# Redesigning a Minibinder Against a *Rhodococcus* DUF3800 Protein

The target is a DUF3800 domain-containing protein from *Rhodococcus*, possibly shown here as a single domain.

Target sequence: MHAFIDESKRGEYALCAGTVATVDLTLLRRQMNALRPPGHTRIHMTGVGKKLAPKIVSEVARLEATSRLYVVGSKKMNEGQARDVALAAAIRDLAQMPVTNLVIESCDQDREDNRIIREQLGAAPFRYTHDPPTNPLLWIPDVHAWAWGRGGSMRAKIAHRSPL

Starting minibinder, the first template: MSKIYLVTIDSLGIDPETGSGLVRIRVRLWDKDPKELFKEAKSKDPVVHENEADKAVEKFKKELEK

This is the structural model for those sequences.
């Protein structure tokens, strides 16, 4: 199983960990690339038009990927501290799962992320890397986190996985 | 550092009886170093419909504050 982590900062700090069966990686990359708007290098939900966002959310909700959202509720915590708390919880949960590979969207805290993983897990039971936002599988947790934070019909869509 | 509530939300798919999305809600108290285990809410089965998620979060926060 591979895991993919991305963050959302639109309201309370949120970190989303998506998981994908290894056999599904190639299919899910194709599915995410097919959802990417023309002329864009990625899906980033803040840059998606209001007409397209519901379609992307509904299609991502149908994918064979699972998600877990980590929301940190404290106004007295800066975003870096909130990330450390959410990441520590996420990687401890992932260590209890059959995850072999973790990909985190690269940011200005890549070194701090690595420190947190070492402190929480020691020798982690998975390989982990930071990838650029052009990795299509990182768009899955981006969409989940955005839809949940948006609330209303977007949250309903992402929580309501359509039967196939 | 003041008290921090970490809310974990798992998407579990559709409840086949209602057609509504199901989520697992966990609320943890984090008031110290990230290395320390969080105090978890005492709910045995925190699975709710997605539209009840906010109520469940508030309920579990209150349980942790007791």
């Amino acid at each position: 199983m591979h895991a993919f982590i991305d963050e959302s900062k639109r309201g309370e700090y949120a970190l989303c960990a998506g998981t994908v069966a290894t056999v599904d990686l190639t299919l899910l990359r194709r599915q995410m690339n097919a959802l990417r708007p023309p002329g864009h290098t990625r899906i980033h939900m803040t840059g998606v038009g209001k007409k397209l966002a519901p379609k992307i959310v509904s299609e991502v909700a149908r994918l064979e990927a699972t998600s877990r959202l980590y929301v940190v509720g404290s106004k007295k915590m800066n975003e870096g501290q909130a990330r450390d708390v959410a990441l520590a919880a996420a990687i401890r949960d992932l260590a209890q799962m059959p995850v072999t590979n973790l990909v985190i969207e690269s940011c200005d805290q890549d070194r701090e992320d690595n420190r947190i993983i070492r402190e929480q897990l020691g020798a982690a039971p998975f390989r982990y890397t930071h990838d650029p936002p052009t990795n299509p599988l990182l768009w899955i947790p981006d969409v989940h986190a955005w839809a949940w934070g948006r609330g209303g019909s977007m949250r309903a869509k992402i929580a309501h996985r359509s039967p196939l | 550092m003041s008290k921090i509530y970490l809310v974990t939300i798992d998407s579990l798919g559709i409840d086949p009886e209602t057609g509504s999305g199901l989520v697992r809600i966990r609320v943890r108290l984090w008031d110290k170093d990230p290395k320390e285990l969080f105090k978890e809410a005492k709910s045995k089965d925190p699975v709710v419909h997605e539209n009840e998620a906010d109520k469940a979060v508030e309920k579990f926060k209150k349980e942790l504050e007791k």

Every structure, gain, loss and neutral effect described below is a computational estimate, not a measurement.

## I9M/S20L/F38V

The predicted affinity of the I9M/S20L/F38V variant for the target decreased. Binder residue 9 lies on the first strand, where I9 paired through its backbone with target L69 and packed against target L69 and W148. M9 kept the pairing and the W148 contact but lost the packing on L69. L20 only grazed target H160, as S20 had, and V38 made only marginal contacts, as F38 had. Binder A53 also lost its contact with target W148. The three mutations were not separated, so none can be blamed alone. The template was unchanged.

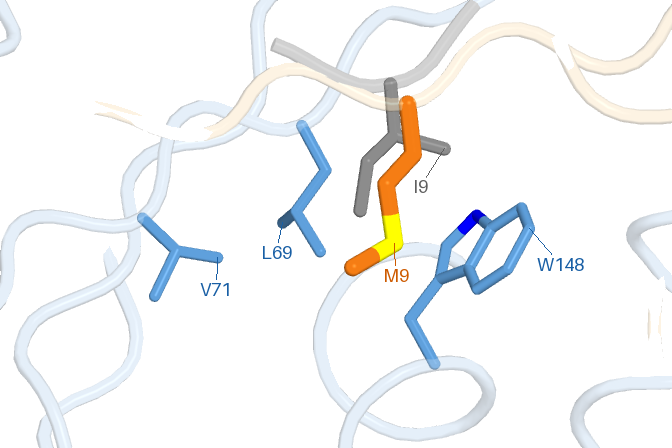
Close-up of I9M, with the old side chain in gray, the new one in orange and target residues L69, V71 and W148 in blue. The close-ups each come from a single predicted structure, whose polar contacts are dashed; the description keeps to bonds found in a majority of the models.

## M1L/P34K

Due to M1L/P34K, the modelled interaction was reinforced. Both mutations lie in binder loops. Neither M1 nor L1 held a steady contact with the target, and K34 gave up only a marginal touch on target Q120. The contacts therefore do not explain the gain, nor show which mutation produced it. Both were carried into the template.

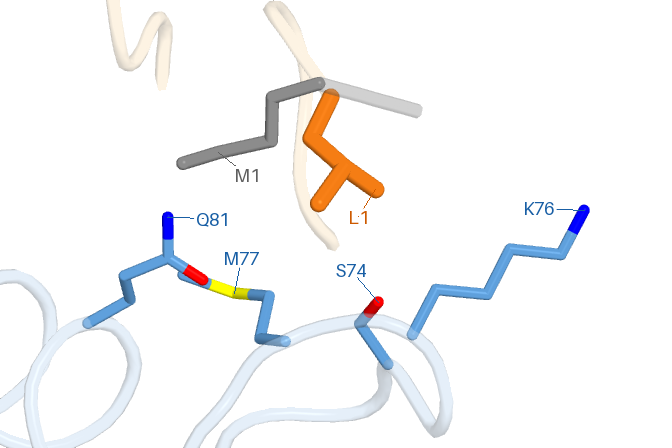
Close-up of M1L, with target residues S74, K76, M77 and Q81.

## I14P

The I14P change seemed to help, according to the prediction. At the end of the binder's first strand, I14 had packed against target H160 and formed a backbone-to-backbone hydrogen bond with target R161. P14 lost that bond but lay against both H160 and R161. One nonpolar side chain replaced another, and a hydrogen bond was exchanged for packing; that trade alone does not make clear why the mutant scored as an improvement. P14 joined the template.

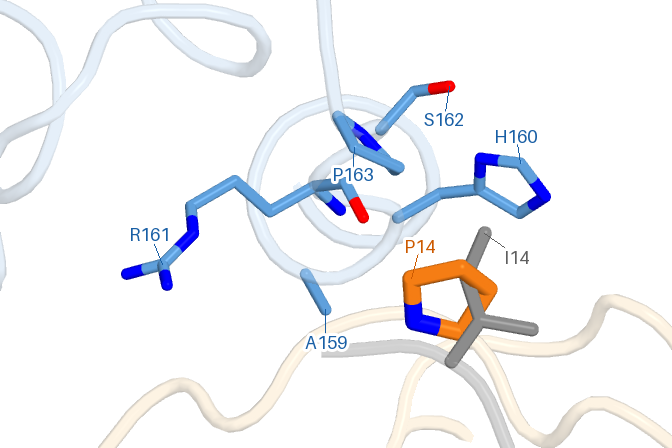
Close-up of I14P, with target residues A159, H160, R161, S162 and P163.

## Y5W/T8S

All told, the Y5W/T8S variant was expected to bind the target no differently. Both positions are on the binder's first strand. W5 kept the backbone pairing of Y5 with target G73, and S8 kept the packing of T8 against target R68 and Y70. Elsewhere, binder L6 gained contact with target A89 and binder K35 with target I116, without a predicted benefit. A likely reason is that both swaps were conservative: one aromatic for another, and one small hydroxyl side chain for another. The template retained Y5 and T8.

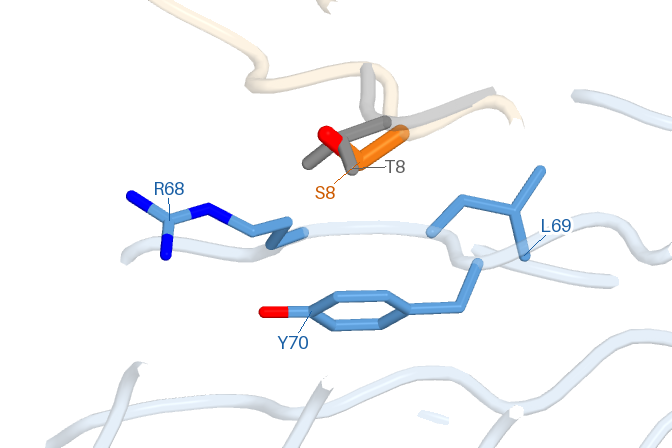
Close-up of T8S, with target residues R68, L69 and Y70.

## G19K

In the presence of G19K, binding to the target was predicted to be unaffected. Position 19, on the binder's second strand, met target H160 through a backbone hydrogen bond, and K19 preserved it. Binder P14 lost its packing on target R161, with no predicted cost. Because the contact at position 19 came from the backbone, the identity of the side chain probably mattered little. The template kept G19.

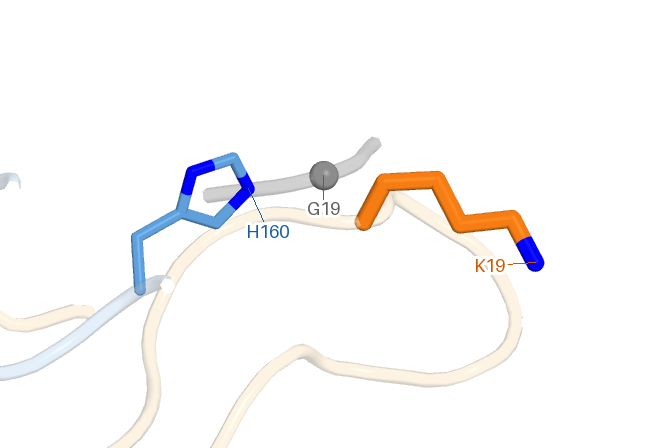
Close-up of G19K, with target residue H160.

## K35R

The K35R variant's predicted affinity for the target increased. In the template, K35, on the binder's third strand, had a backbone hydrogen bond to target Q120 and sat near the like-charged target R115. R35 kept both features, added a salt bridge with target E119, and packed against target D84, V85, A88 and I116. Elsewhere, binder S11 gained a backbone hydrogen bond to target R161, while P14 lost its packing there. The larger, positively charged arginine plausibly suited this mixed surface of acidic and nonpolar residues. R35 entered the template.

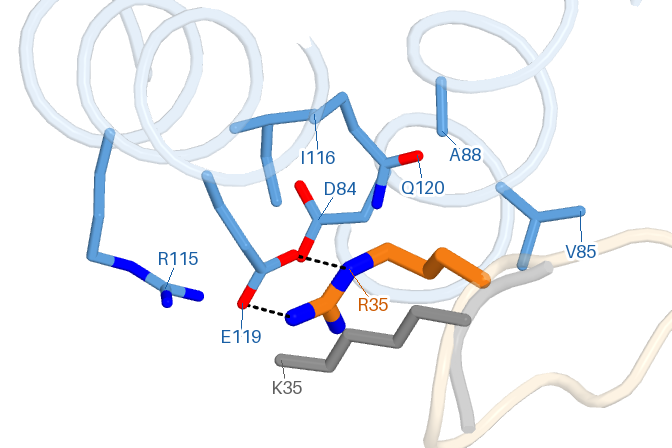
Close-up of K35R, with target residues D84, V85, A88, R115, I116, E119 and Q120.

## T8M/V23Y

Due to T8M/V23Y, the modelled interaction was undermined. On the first strand, M8 packed against target R68 and Y70 just as T8 had. On the second, V23 had touched target W148; Y23 also reached R155 and A159, and its side chain formed a hydrogen bond to the backbone of R155. Binder P14 regained target R161, but S11 lost its backbone hydrogen bond there, and E50 lost contact with target W148 and A159. The bulkier tyrosine may have displaced E50, though the pair was not separated. The template stood.

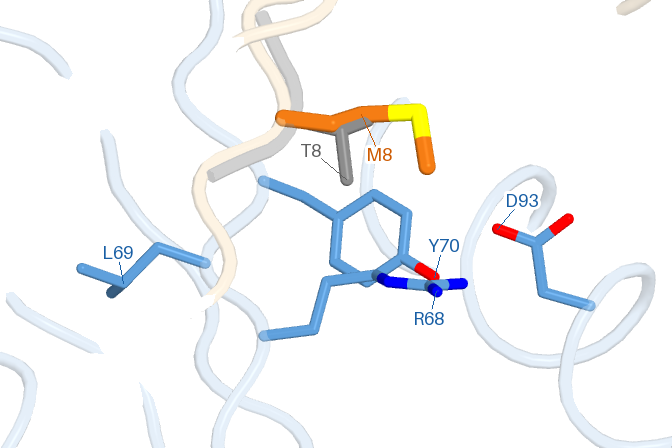
Close-up of T8M, with target residues R68, L69, Y70 and D93.

## L6F/V7T/I9M

The L6F/V7T/I9M change seemed to hurt, by the same kind of prediction. All three positions are on the binder's first strand. F6 extended the packing of L6 on target Y70 to V72 and A89. T7 kept its backbone pairing with target V71, and M9 kept every contact of I9 with L69 and W148. Binder R35 also gained packing on target E119. Against this, binder I4 lost target V85, S11 lost its backbone hydrogen bond to R161, and W30 lost A89. The larger F6 may have crowded W30 away from A89, but no single mutation can be held responsible. The template did not change.

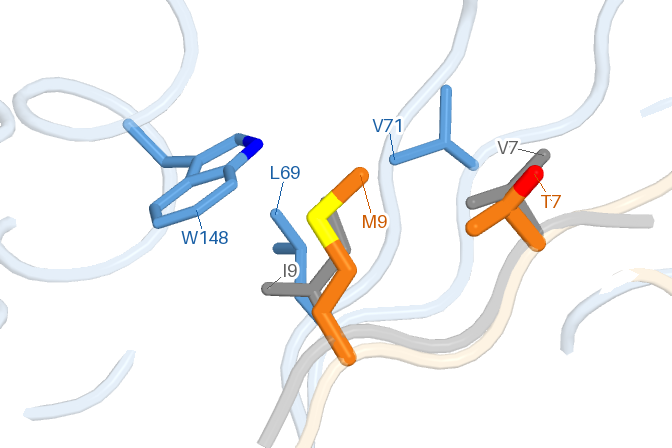
Close-up of I9M and V7T, with target residues L69, V71 and W148.

## G21L/W30V

All told, the G21L/W30V variant was predicted to bind the target more weakly. Both positions are on the binder's second strand. L21 packed against target H160, which G21 had only grazed. W30 had covered target V85 and A89, whereas V30 made only a slight contact with V85. The backbone hydrogen bonds from binder S11 to target R161 and from G19 to H160 also disappeared. Valine was probably too small to replace tryptophan's nonpolar surface, although G21L may have contributed. The template kept G21 and W30.

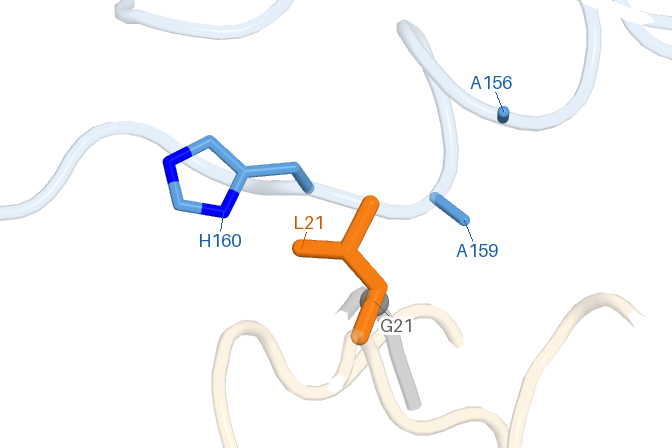
Close-up of G21L, with target residues A156, A159 and H160.

## S11V

In the presence of S11V, predicted binding to the target appeared unaffected. S11, on the binder's first strand, had packed against target R161 and formed a backbone hydrogen bond to it. V11 instead paired backbone to backbone with target S67 and packed against A159. Nonpolar valine is a natural partner for alanine, and this gain may simply have offset the loss at R161. The template kept S11.

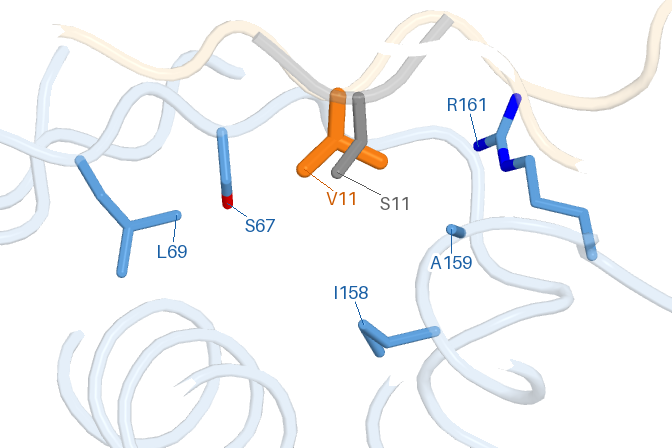
Close-up of S11V, with target residues S67, L69, I158, A159 and R161.

## T8D

The T8D variant's predicted affinity for the target decreased sharply. D8 still packed against target R68 and Y70, as T8 had, but its negative charge now lay near that of target D93. No salt bridge with R68 appeared, and binder S11 lost its backbone hydrogen bond to target R161. Repulsion between the two acidic side chains is the likeliest reason. T8 remained in the template.

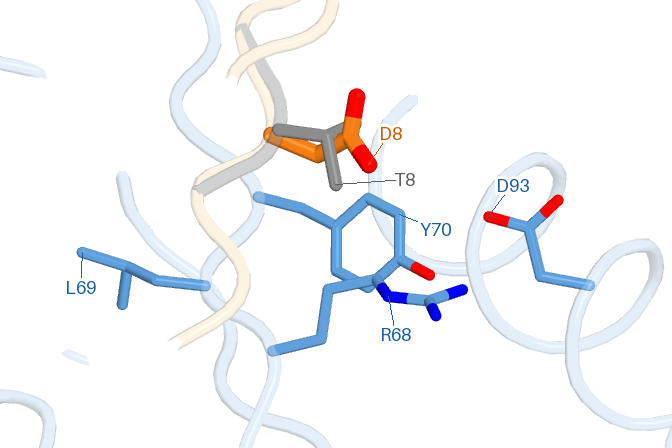
Close-up of T8D, with target residues R68, L69, Y70 and D93.

## I4V/S11V/R28E

Due to I4V/S11V/R28E, the modelled interaction was reinforced. On the first strand, I4 had packed against target S74, M77 and V85; V4 met V72 and M77. V11 again exchanged the R161 contacts for pairing with S67 and packing on A159. On the second strand, R28 had only brushed target Y70, A89 and D93, and E28 held no steady contact. Binder L6 gained target A89, while I9 lost L69. Since S11V alone had been neutral, the gain presumably needed at least one of the other mutations, but the contacts do not show which. All three joined the template.

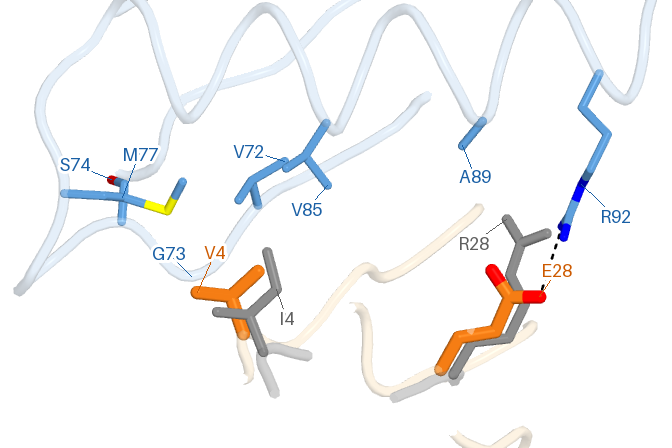
Close-up of I4V and R28E, with target residues V72, G73, S74, M77, V85, A89 and R92.

## V4D/A53L/D54E

The V4D/A53L/D54E change seemed to hurt badly, as far as the prediction can tell. In the template, V4 packed against target V72 and M77 from the first strand. On the binder's helix, A53 packed against target W148 and D54 formed a salt bridge with R155. The model could not place the mutated residues reliably, so their new contacts are unknown. A charged aspartate was probably a poor match for the nonpolar surface at V72 and M77, but the share of each mutation is unresolved. The template was left as it was.

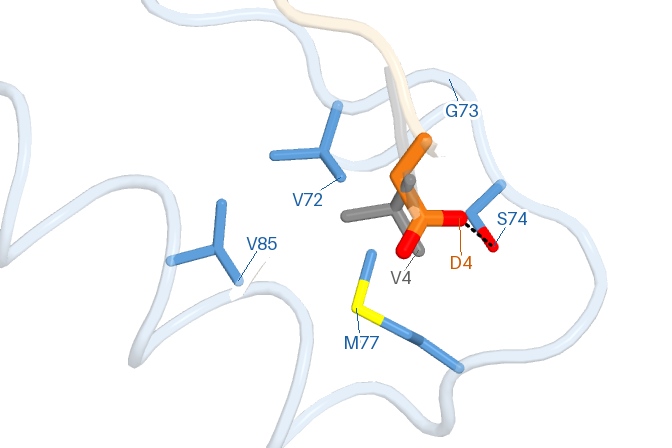
Close-up of V4D, with target residues V72, G73, S74, M77 and V85.

## E36G/E50D

All told, the E36G/E50D variant was expected to bind the target more weakly. E36, on the third strand, had no steady target contact, and G36 only skimmed target R92. On the helix, E50 had packed against target W148, A156 and A159. D50 kept A159 and formed a salt bridge with R161, but lost W148 and A156. Binder V4 gained target V85, while L6 lost A89 and G21 lost its backbone hydrogen bond to H160. The shorter aspartate may have covered too little surface, though E36G was not tested separately. The template kept both glutamates.

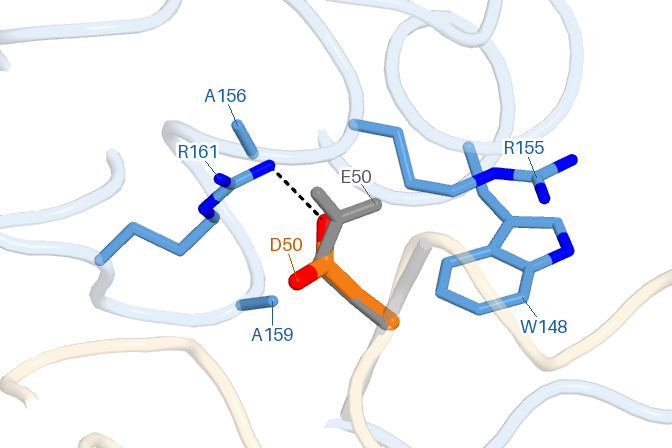
Close-up of E50D, with target residues W148, R155, A156, A159 and R161.

## S20K

In the presence of S20K, binding to the target was predicted to be unaffected. On the binder's second strand, S20 and K20 alike made only a marginal contact with target H160. With so little contact at this position, even an added positive charge probably had little to act on. S20 stayed in the template.

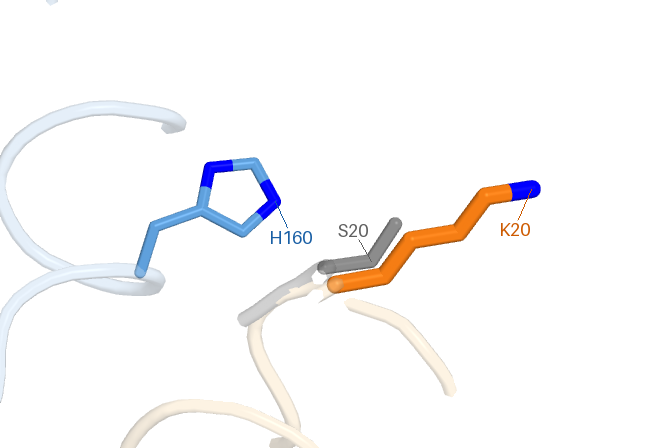
Close-up of S20K, with target residue H160.

## S20A

The S20A variant's predicted affinity for the target was maintained. A20 grazed target H160 much as S20 had, so the lost hydroxyl was probably not important there. Neighboring binder G21 lost its backbone hydrogen bond to H160, without a predicted penalty. The template again kept S20.

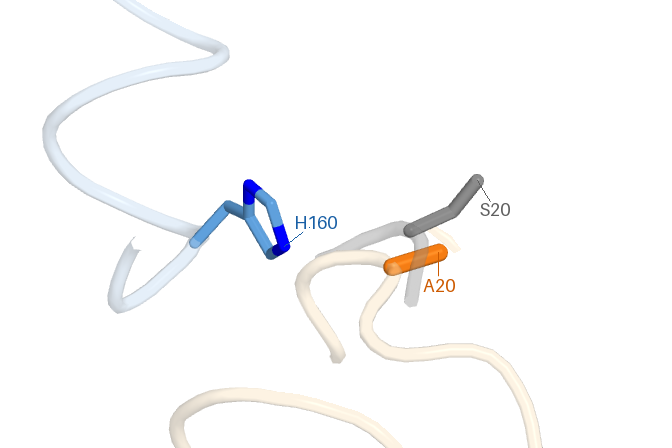
Close-up of S20A, with target residue H160.

## The final design

The best design overall was the template formed by I4V/S11V/R28E, which also carried M1L, P34K, I14P and K35R. Its predicted improvement over the starting minibinder was large.

Final sequence: LSKVYLVTIDVLGPDPETGSGLVRIRVELWDKDKRELFKEAKSKDPVVHENEADKAVEKFKKELEK

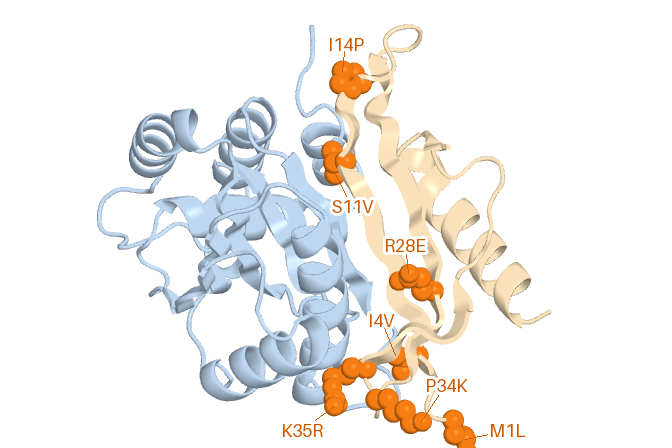
The whole final complex, with the target in pale blue, the binder in pale orange and the side chains that differ from the start as orange spheres.

## What this target wants from a binder

The predictions favor a first binder strand that pairs through its backbone with the target strand from S67 to G73. Along it, position 4 calls for a medium-sized nonpolar side chain: isoleucine and valine both served, while aspartate appeared in a badly weakened triple mutant. Position 8 favors a small, uncharged polar residue. Threonine and serine were equivalent, but aspartate, tested alone near target D93, was strongly disfavored. Isoleucine is the safer choice at position 9, since methionine appeared only in weakened combinations. Position 11 accepts serine or valine, and proline is favored at position 14.

On the second strand, a broad aromatic residue at position 30 suits target V85, A88 and A89; valine there came with a loss, though alongside G21L. Near target H160, positions 19 and 20 tolerated the single changes tried, consistent with a contact made largely by the backbone. On the third strand, arginine at position 35 is clearly favored, joining a salt bridge with target E119 to nonpolar packing.

On the helix, the predictions favor keeping E50 and A53 against target W148 and D54 paired with R155, although changes there were tested only in combination. Binder D10 and R26, which form salt bridges with target R68 and D93 in the final model, were never varied, so their importance remains an inference.

The main thing to avoid is negative charge close to D93 or against the nonpolar patch at V72 and M77. That caution is local: E28, which held no steady target contact, was part of an improved mutant. Extra contacts are not a reliable guide either, as V23Y and L6F both gained them within variants predicted to be weaker.